# Nanobody variants against a DUF7665 domain-containing protein

The target was a DUF7665 domain-containing protein from Alphaproteobacteria.

Target sequence: MGDPLAARPDEIALRRDLAAGRFRLGVATGRWRLESIAFPHAVASVIAADGIAYGLRFECSDYPRTAVTASPWDVERDQPLAPAMWPKGTSRIPLAFNPQWKNGTCLYLPCDRVSIQGHDPWRTKHPHLLWEPSKGICKYLAIVHELLNSGEYGGRRAVAA

Starting nanobody, numbered sequentially along the chain: QVQLVESGGALVQPGGSLRLSCAASGRTVSDLHMRWYRQAPGKEREWVAYIPSDTDIILYEDSVKGRFTISRDDARNTVYLQMNSLKPEDTAVYYCAASEGPFTSDPDYWGQGTQVTVSS

The two are predicted to dock like this:
């Protein structure tokens, strides 16, 4: 049987990345924060341009060899974020944050384990958005942070320019 | 060399309908991620609708949802914007735009625009 208290390699790798300098720098600079870990899940919030924190619930099985998948999360209620509260905006925002995609259970992004399936052209068209095991969850967080701090982001409600 | 040419802009009364066309050349519209934008006088250009090439996801700006429909006709190499229940605030120059990938923030190709005026 092995040691029943030993953490699994994927959980060890995730906890190591969340304690490492890349993640901690994002926390120190106000880009994101860790909310909770209950492996294989982790909840982190990403800070948008208007100061709104958007929770993401990650499923991290086989981390970091296998990409994570994440969905918008209501941190206070510990439940899926209501579609009306998802980030609004133009162009890339409603594409990436689409409540109708997989019933709101993942983001429509090349770095997402679920959404990359069936989108092989994304591998050649957006190589800089692909999952990288060496960067792990921080790559996913950085992509989301860039979107929510881009000129396309329009807050929790669409804002006419 | 990709070229986009919009047509179909007109003067219409409030509550009327209009269909805009965006004819593409140099590339197949099925290989491009097609968008409509509009720009009212004195305002910044704003996104209206988006039809990515590699998905059935179709996206609209909130103020046009239920009134506007974007569609693609591969045989004519053309993207359409069907506009129903038009309002004076829909008055703008409408631009067709295309990008090489769905996650590009600035479209690669732009048309010259077509004027839509909604007035009594």
């Amino acid at each position: 049987m092995g040691d029943p208290l030993a953490a699994r390699p994927d959980e060890i790798a995730l906890r190591r990345d969340l304690a490492a300098g890349r993640f901690r720098l994002g926390v120190a600079t106000g880009r994101w924060r860790l909310e909770s870990i209950a492996f294989p899940h982790a909840v982190a919030s990403v800070i948008a341009a208007d100061g709104i924190a958007y929770g993401l619930r990650f499923e991290c099985s086989d981390y970091p060899r296998t990409a994570v998948t994440a969905s918008p999360w209501d941190v206070e209620r510990d439940q899926p974020l209501a579609p009306a509260m998802w980030p609004k905006g133009t162009s890339r925002i409603p594409l990436a944050f689409n409540p109708q995609w997989k019933n709101g259970t993942c983001l429509y992004l090349p770095c997402d384990r679920v959404s990359i399936q069936g989108h092989d052209p994304w591998r050649t068209k957006h190589p800089h958005l692909l999952w990288e095991p060496s960067k792990g969850i921080c790559k996913y967080l950085a992509i989301v942070h860039e979107l929510l701090n881009s000129g396309e982001y329009g807050g929790r409600r669409a804002v006419a320019a | 060399q990709v070229q986009l040419v919009e047509s179909g802009g007109a003067l219409v009364q409030p509550g009327g309908s209009l269909r805009l066309s965006c004819a593409a050349s140099g590339r197949t519209v099925s290989d491009l991620h097609m968008r409509w934008y509009r720009q009212a006088p004195g305002k910044e250009r704003e996104w209206v609708a988006y039809i990515p090439s590699d998905t059935d996801i179709i996206l609209y700006e909130d103020s046009v949802k239920g009134r506007f429909t974007i569609s693609r006709d591969d045989a004519r190499n053309t993207v359409y914007l069907q506009m129903n229940s038009l309002k004076p605030e829909d008055t703008a120059v409408y631009y067709c735009a295309a990008s090489e990938g769905p996650f590009t923030s600035d479209p690669d190709y732009w048309g010259q625009g077509t004027q839509v005026t909604v007035s009594s």

All structures and binding outcomes were computed, and none were measured.

## P102S

P102S was a heavy loss for predicted binding. In the starting design, P102 in CDR3 packed against target W122 and H126, whereas the serine mutant could not be placed reliably. The proline ring probably supplied both a nonpolar face for these aromatic residues and a restraint on the loop.

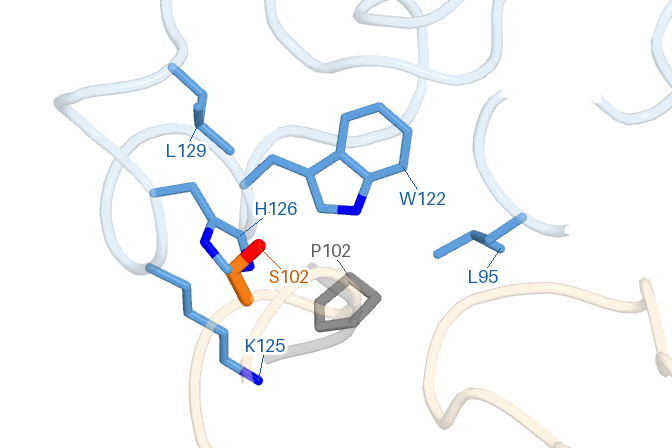
P102S laid onto the earlier pose near target W122 and H126, with the old side chain gray, the new one orange and target residues blue. Dashes in these pictures mark polar contacts in a single prediction; the discussion ignores those that don't recur across predictions.

## T104V

T104V merited attention because it greatly improved predicted binding. Threonine and valine at this CDR3 position both only grazed target S91, R92 and H126, so the contacts did not explain the gain. Exchanging a hydroxyl for a methyl group may have made partial burial less costly. This mutant became the running best.

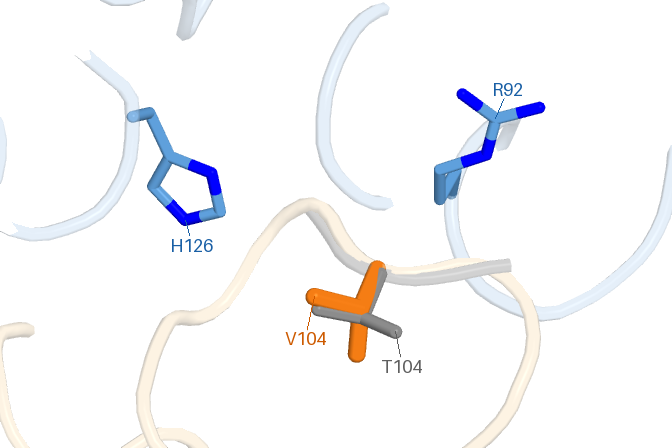
T104V beside target R92 and H126.

## H33N/L59V

The H33N/L59V mutant was expected to bind more tightly than the running best. Position 33 in CDR1 had no persistent target contact before or after. In CDR2, L59 had rested on target P94 and L95, and the shorter valine kept only P94. Neither mutation could be credited alone, and both were carried forward.

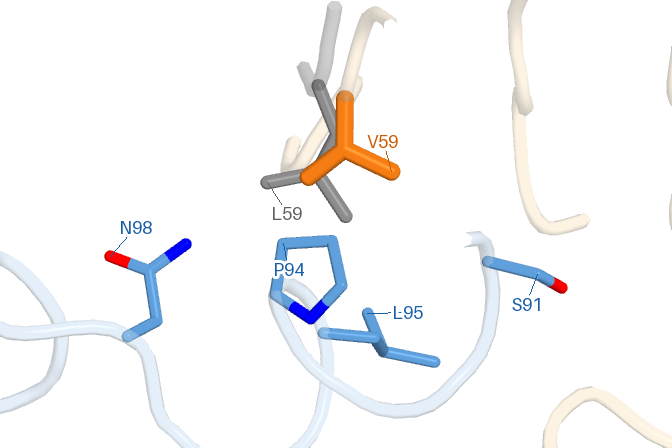
L59V beside target S91, P94, L95 and N98.

## F103G/S105Q

For predicted binding, F103G/S105Q was highly detrimental. In CDR3, F103 had nestled among target L95, Y108, L109, P110, W122, H126 and L129, with a backbone hydrogen bond to H126, while S105 only brushed target R92 and E152. No reliable complex emerged. Removing the ring from this largely hydrophobic patch was the likelier cause, although the two mutations were not separated.

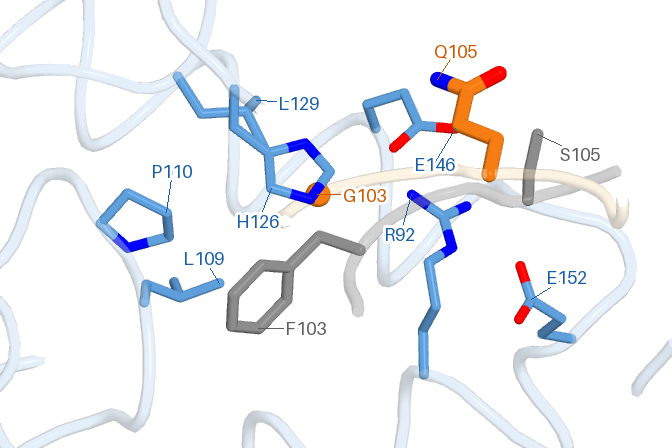
F103G/S105Q laid onto the earlier pose near target R92, L109, P110, H126 and E152.

## I58A/G101D

The I58A/G101D mutant showed sharply reduced binding in the prediction. Position 58 in CDR2 had no lasting target contact in either form. In CDR3, G101 had skimmed target K125 and H126; aspartate packed against H126 and hydrogen-bonded to it, and binder S105 gained packing on target E152. However, binder F103 lost its backbone bond to H126, and binder I57 lost its packing on target L95 and Y108. The new contacts apparently displaced more valuable ones.

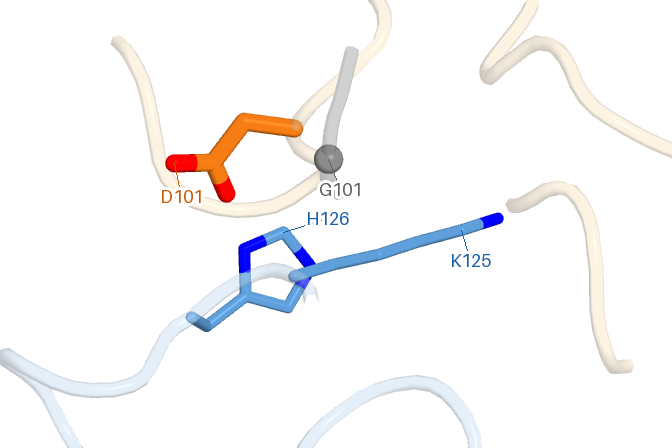
G101D beside target K125 and H126.

## D54L/V59H

Given D54L/V59H, binding was expected to be greatly diminished. In CDR2, D54 had hydrogen-bonded to target W122 and V59 had lain against target P94; the mutant had no dependable pose. A polar ring at 59 may have fitted poorly, but its effect could not be distinguished from that of the leucine.

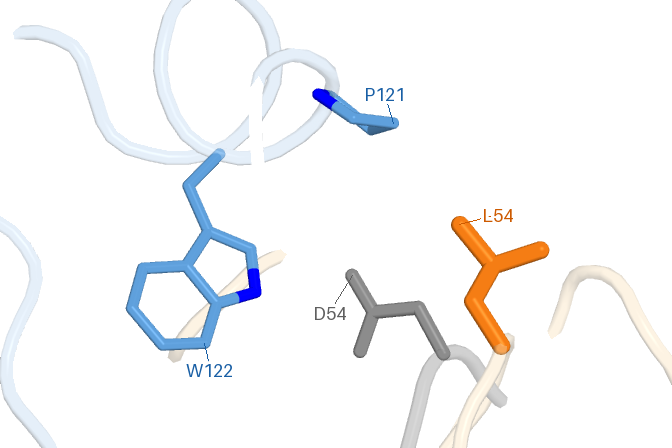
D54L laid onto the earlier pose near target P121 and W122.

## R27Q/G101N

R27Q/G101N lost by a wide margin in predicted binding. Neither residue at CDR1 position 27 engaged the target steadily. Binder N101, like aspartate, packed against target H126 and hydrogen-bonded to it. The backbone bond of binder F103 switched from target H126 to R92, and binder S105 gained packing on target E152. A side chain at 101 thus appeared to compete with the F103 backbone for the same histidine.

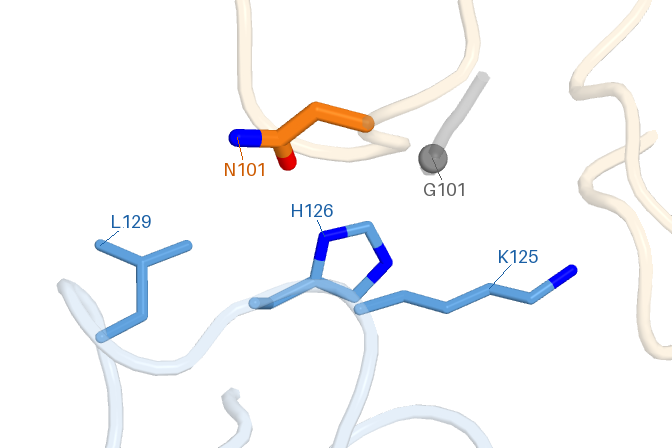
G101N beside target K125, H126 and L129.

## R35H/S105G

R35H/S105G was notable because it severely impaired predicted binding. R35 in CDR1 had hydrogen-bonded to target S91, and binder S105 had lightly touched target R92 and E152. The mutant could not be positioned with confidence. Histidine may have been too short to reach S91, and glycine may have loosened CDR3.

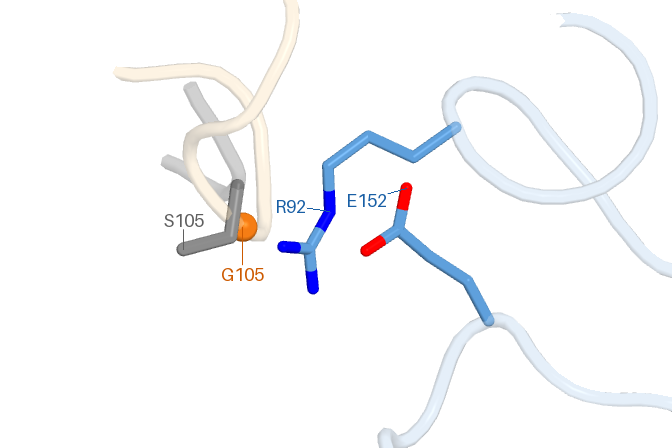
S105G beside target R92 and E152.

## R27L

Compared with the running best, the R27L mutant was expected to bind more weakly. Neither side chain held a steady target contact, and a salt bridge appeared elsewhere, between binder D62 and target R157. The contacts did not account for the decline.

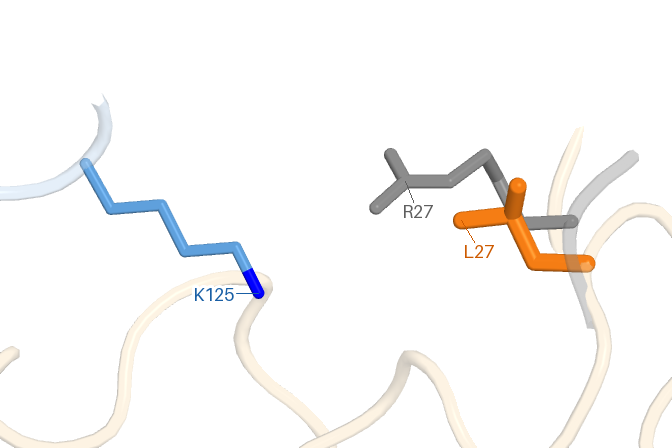
R27L shown with target K125.

## R35L

As far as predicted binding went, R35L was strongly detrimental. Leucine could not replace the hydrogen bond from binder R35 to target S91, and no trustworthy pose was obtained. This single mutation suggested that the position needed a polar group.

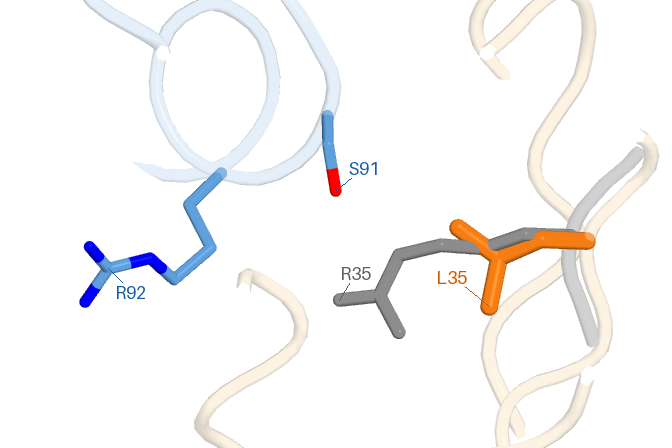
R35L laid onto the earlier pose near target S91 and R92.

## G101N/F103H

The G101N/F103H mutant showed much weaker modelled binding. Binder N101 only grazed target H128. Of the broad patch that binder F103 had covered, H103 packed against target L129 alone, and its backbone bonded to target R92 instead of H126. Framework W47 gained a hydrogen bond to target S91. The smaller, more polar ring probably suited the patch poorly, though N101 may have contributed.

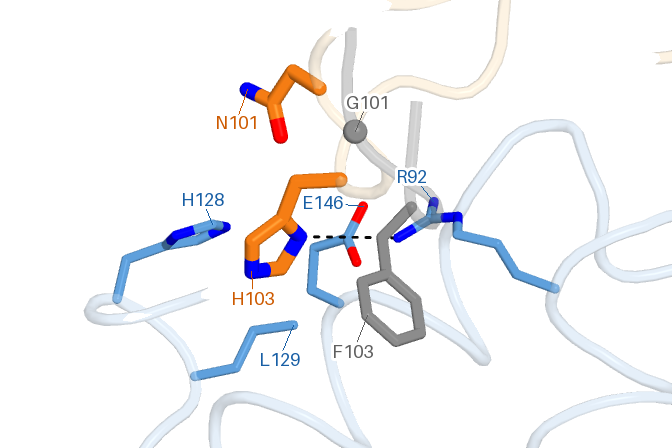
G101N/F103H near target R92, H128 and L129, with the old binder laid onto the new pose.

## P102E

With P102E, the prediction was for diminished binding. Glutamate formed a salt bridge with target K125 and a backbone hydrogen bond to target H126, but gave up the proline's packing on W122 and H126. Charge pairing seemed an incomplete substitute for covering these rings.

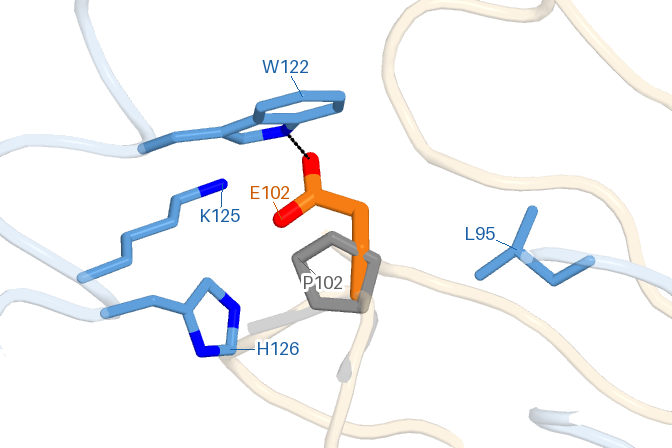
P102E beside target L95, W122, K125 and H126.

## D54G/S105A

D54G/S105A came out ahead in predicted binding. Binder G54 surrendered the aspartate's hydrogen bond to target W122 and only skimmed target H119, while binder A105 kept the serine's faint contact with target R92 and E152. The bond to W122 was therefore dispensable here. The contacts offered no clear reason for the gain, though fewer polar groups at the rim may have eased the shedding of water. Both mutations joined the running best.

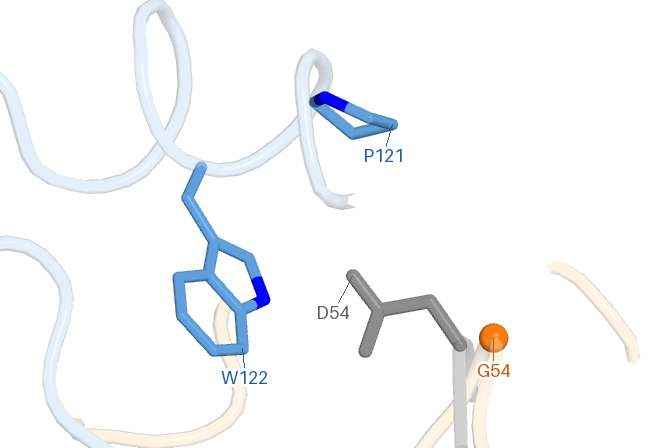
D54G beside target P121 and W122.

## P102M

P102M was of interest because it left predicted binding about the same. Methionine kept the packing on target W122, reached target L95, and met target H126 through a backbone hydrogen bond in place of packing. Binder D62 also gained a salt bridge with target R157. Set beside serine and glutamate, this suggested that nonpolar contact with W122 mattered more than proline's rigidity. The running best retained P102.

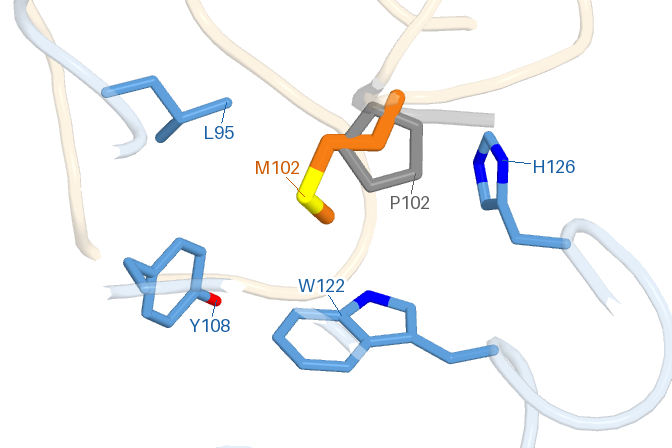
P102M beside target L95, Y108, W122 and H126.

## V59Y

The V59Y mutant was expected to bind far more weakly than the running best. Binder V59 had sat against target P94, and with tyrosine no convincing complex was found. Since leucine and valine had both been accommodated, the site probably lacked room for a large, rigid ring.

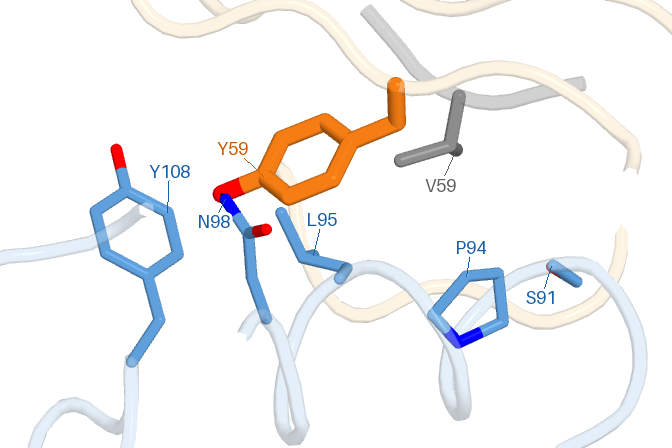
V59Y beside target P94, L95 and N98.

## R35T

In terms of predicted binding, R35T was very harmful. It removed the arginine that had bonded to target S91 and left the pose uncertain. Threonine can form hydrogen bonds but is short, so polarity alone appeared insufficient without arginine's reach or charge.

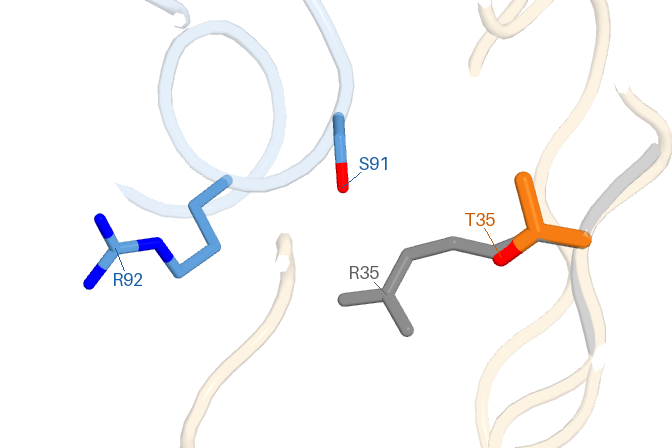
R35T laid onto the earlier pose near target S91 and R92.

## F103T

The F103T mutant showed greatly reduced computed binding. Binder F103 had bridged the patch around target L95, Y108, W122 and L129, and its replacement yielded no reliable pose. A small polar side chain presumably could not fill that space.

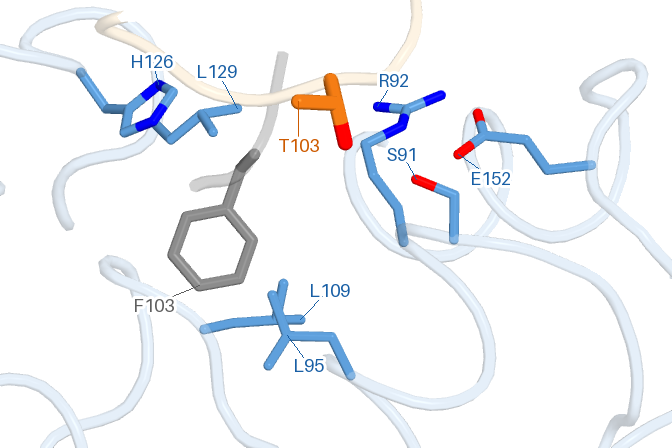
F103T laid onto the earlier pose near target L95, L109, H126 and L129.

## Overall best: H33N/D54G/L59V/T104V/S105A

The highest-ranked design combined T104V, H33N/L59V and D54G/S105A. It was predicted to bind far better than the start, with a confidently modelled interface.

Final sequence: QVQLVESGGALVQPGGSLRLSCAASGRTVSDLNMRWYRQAPGKEREWVAYIPSGTDIIVYEDSVKGRFTISRDDARNTVYLQMNSLKPEDTAVYYCAASEGPFVADPDYWGQGTQVTVSS

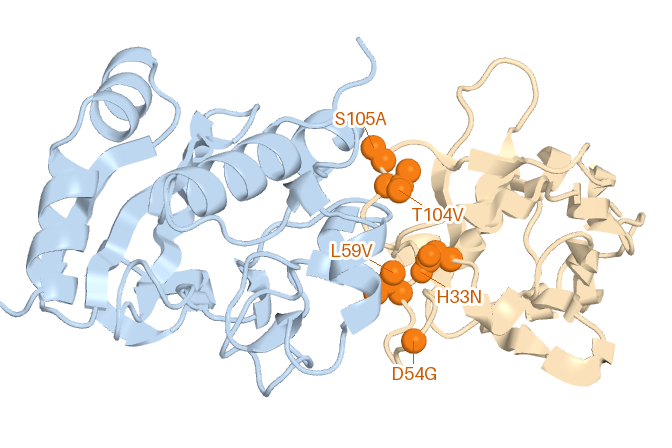
The final complex, with the target pale blue, the binder pale orange and side chains that differ from the start as orange spheres.

## What the predictions favored

The predictions favored a hydrophobic CDR3 anchor. This meant phenylalanine at binder position 103, set into the target's L95, Y108, L109, P110, W122 and L129 patch with its backbone bonded to target H126. Beside it they favored proline or methionine at 102 against target W122, and valine over threonine at 104. Glycine appeared safest at 101, although its replacements were tested only in double mutants.

Outside CDR3, they favored arginine at 35 reaching target S91 and a compact aliphatic residue at 59 against target P94. Arginine also outranked leucine at 27, despite lying near the like-charged target K125 in the final complex. Several unvaried binder residues completed that interface: W47, Y50, P52 and I57 supplied packing, T55 hydrogen-bonded to target Y108, and E100 formed a salt bridge with target K125.

The predictions disfavored small or polar residues at binder position 103, serine or glutamate at 102, shorter side chains at 35 and aromatic rings at 59. They also disfavored new hydrogen bonds or salt bridges that came at the expense of the packing and backbone bond around positions 102 and 103.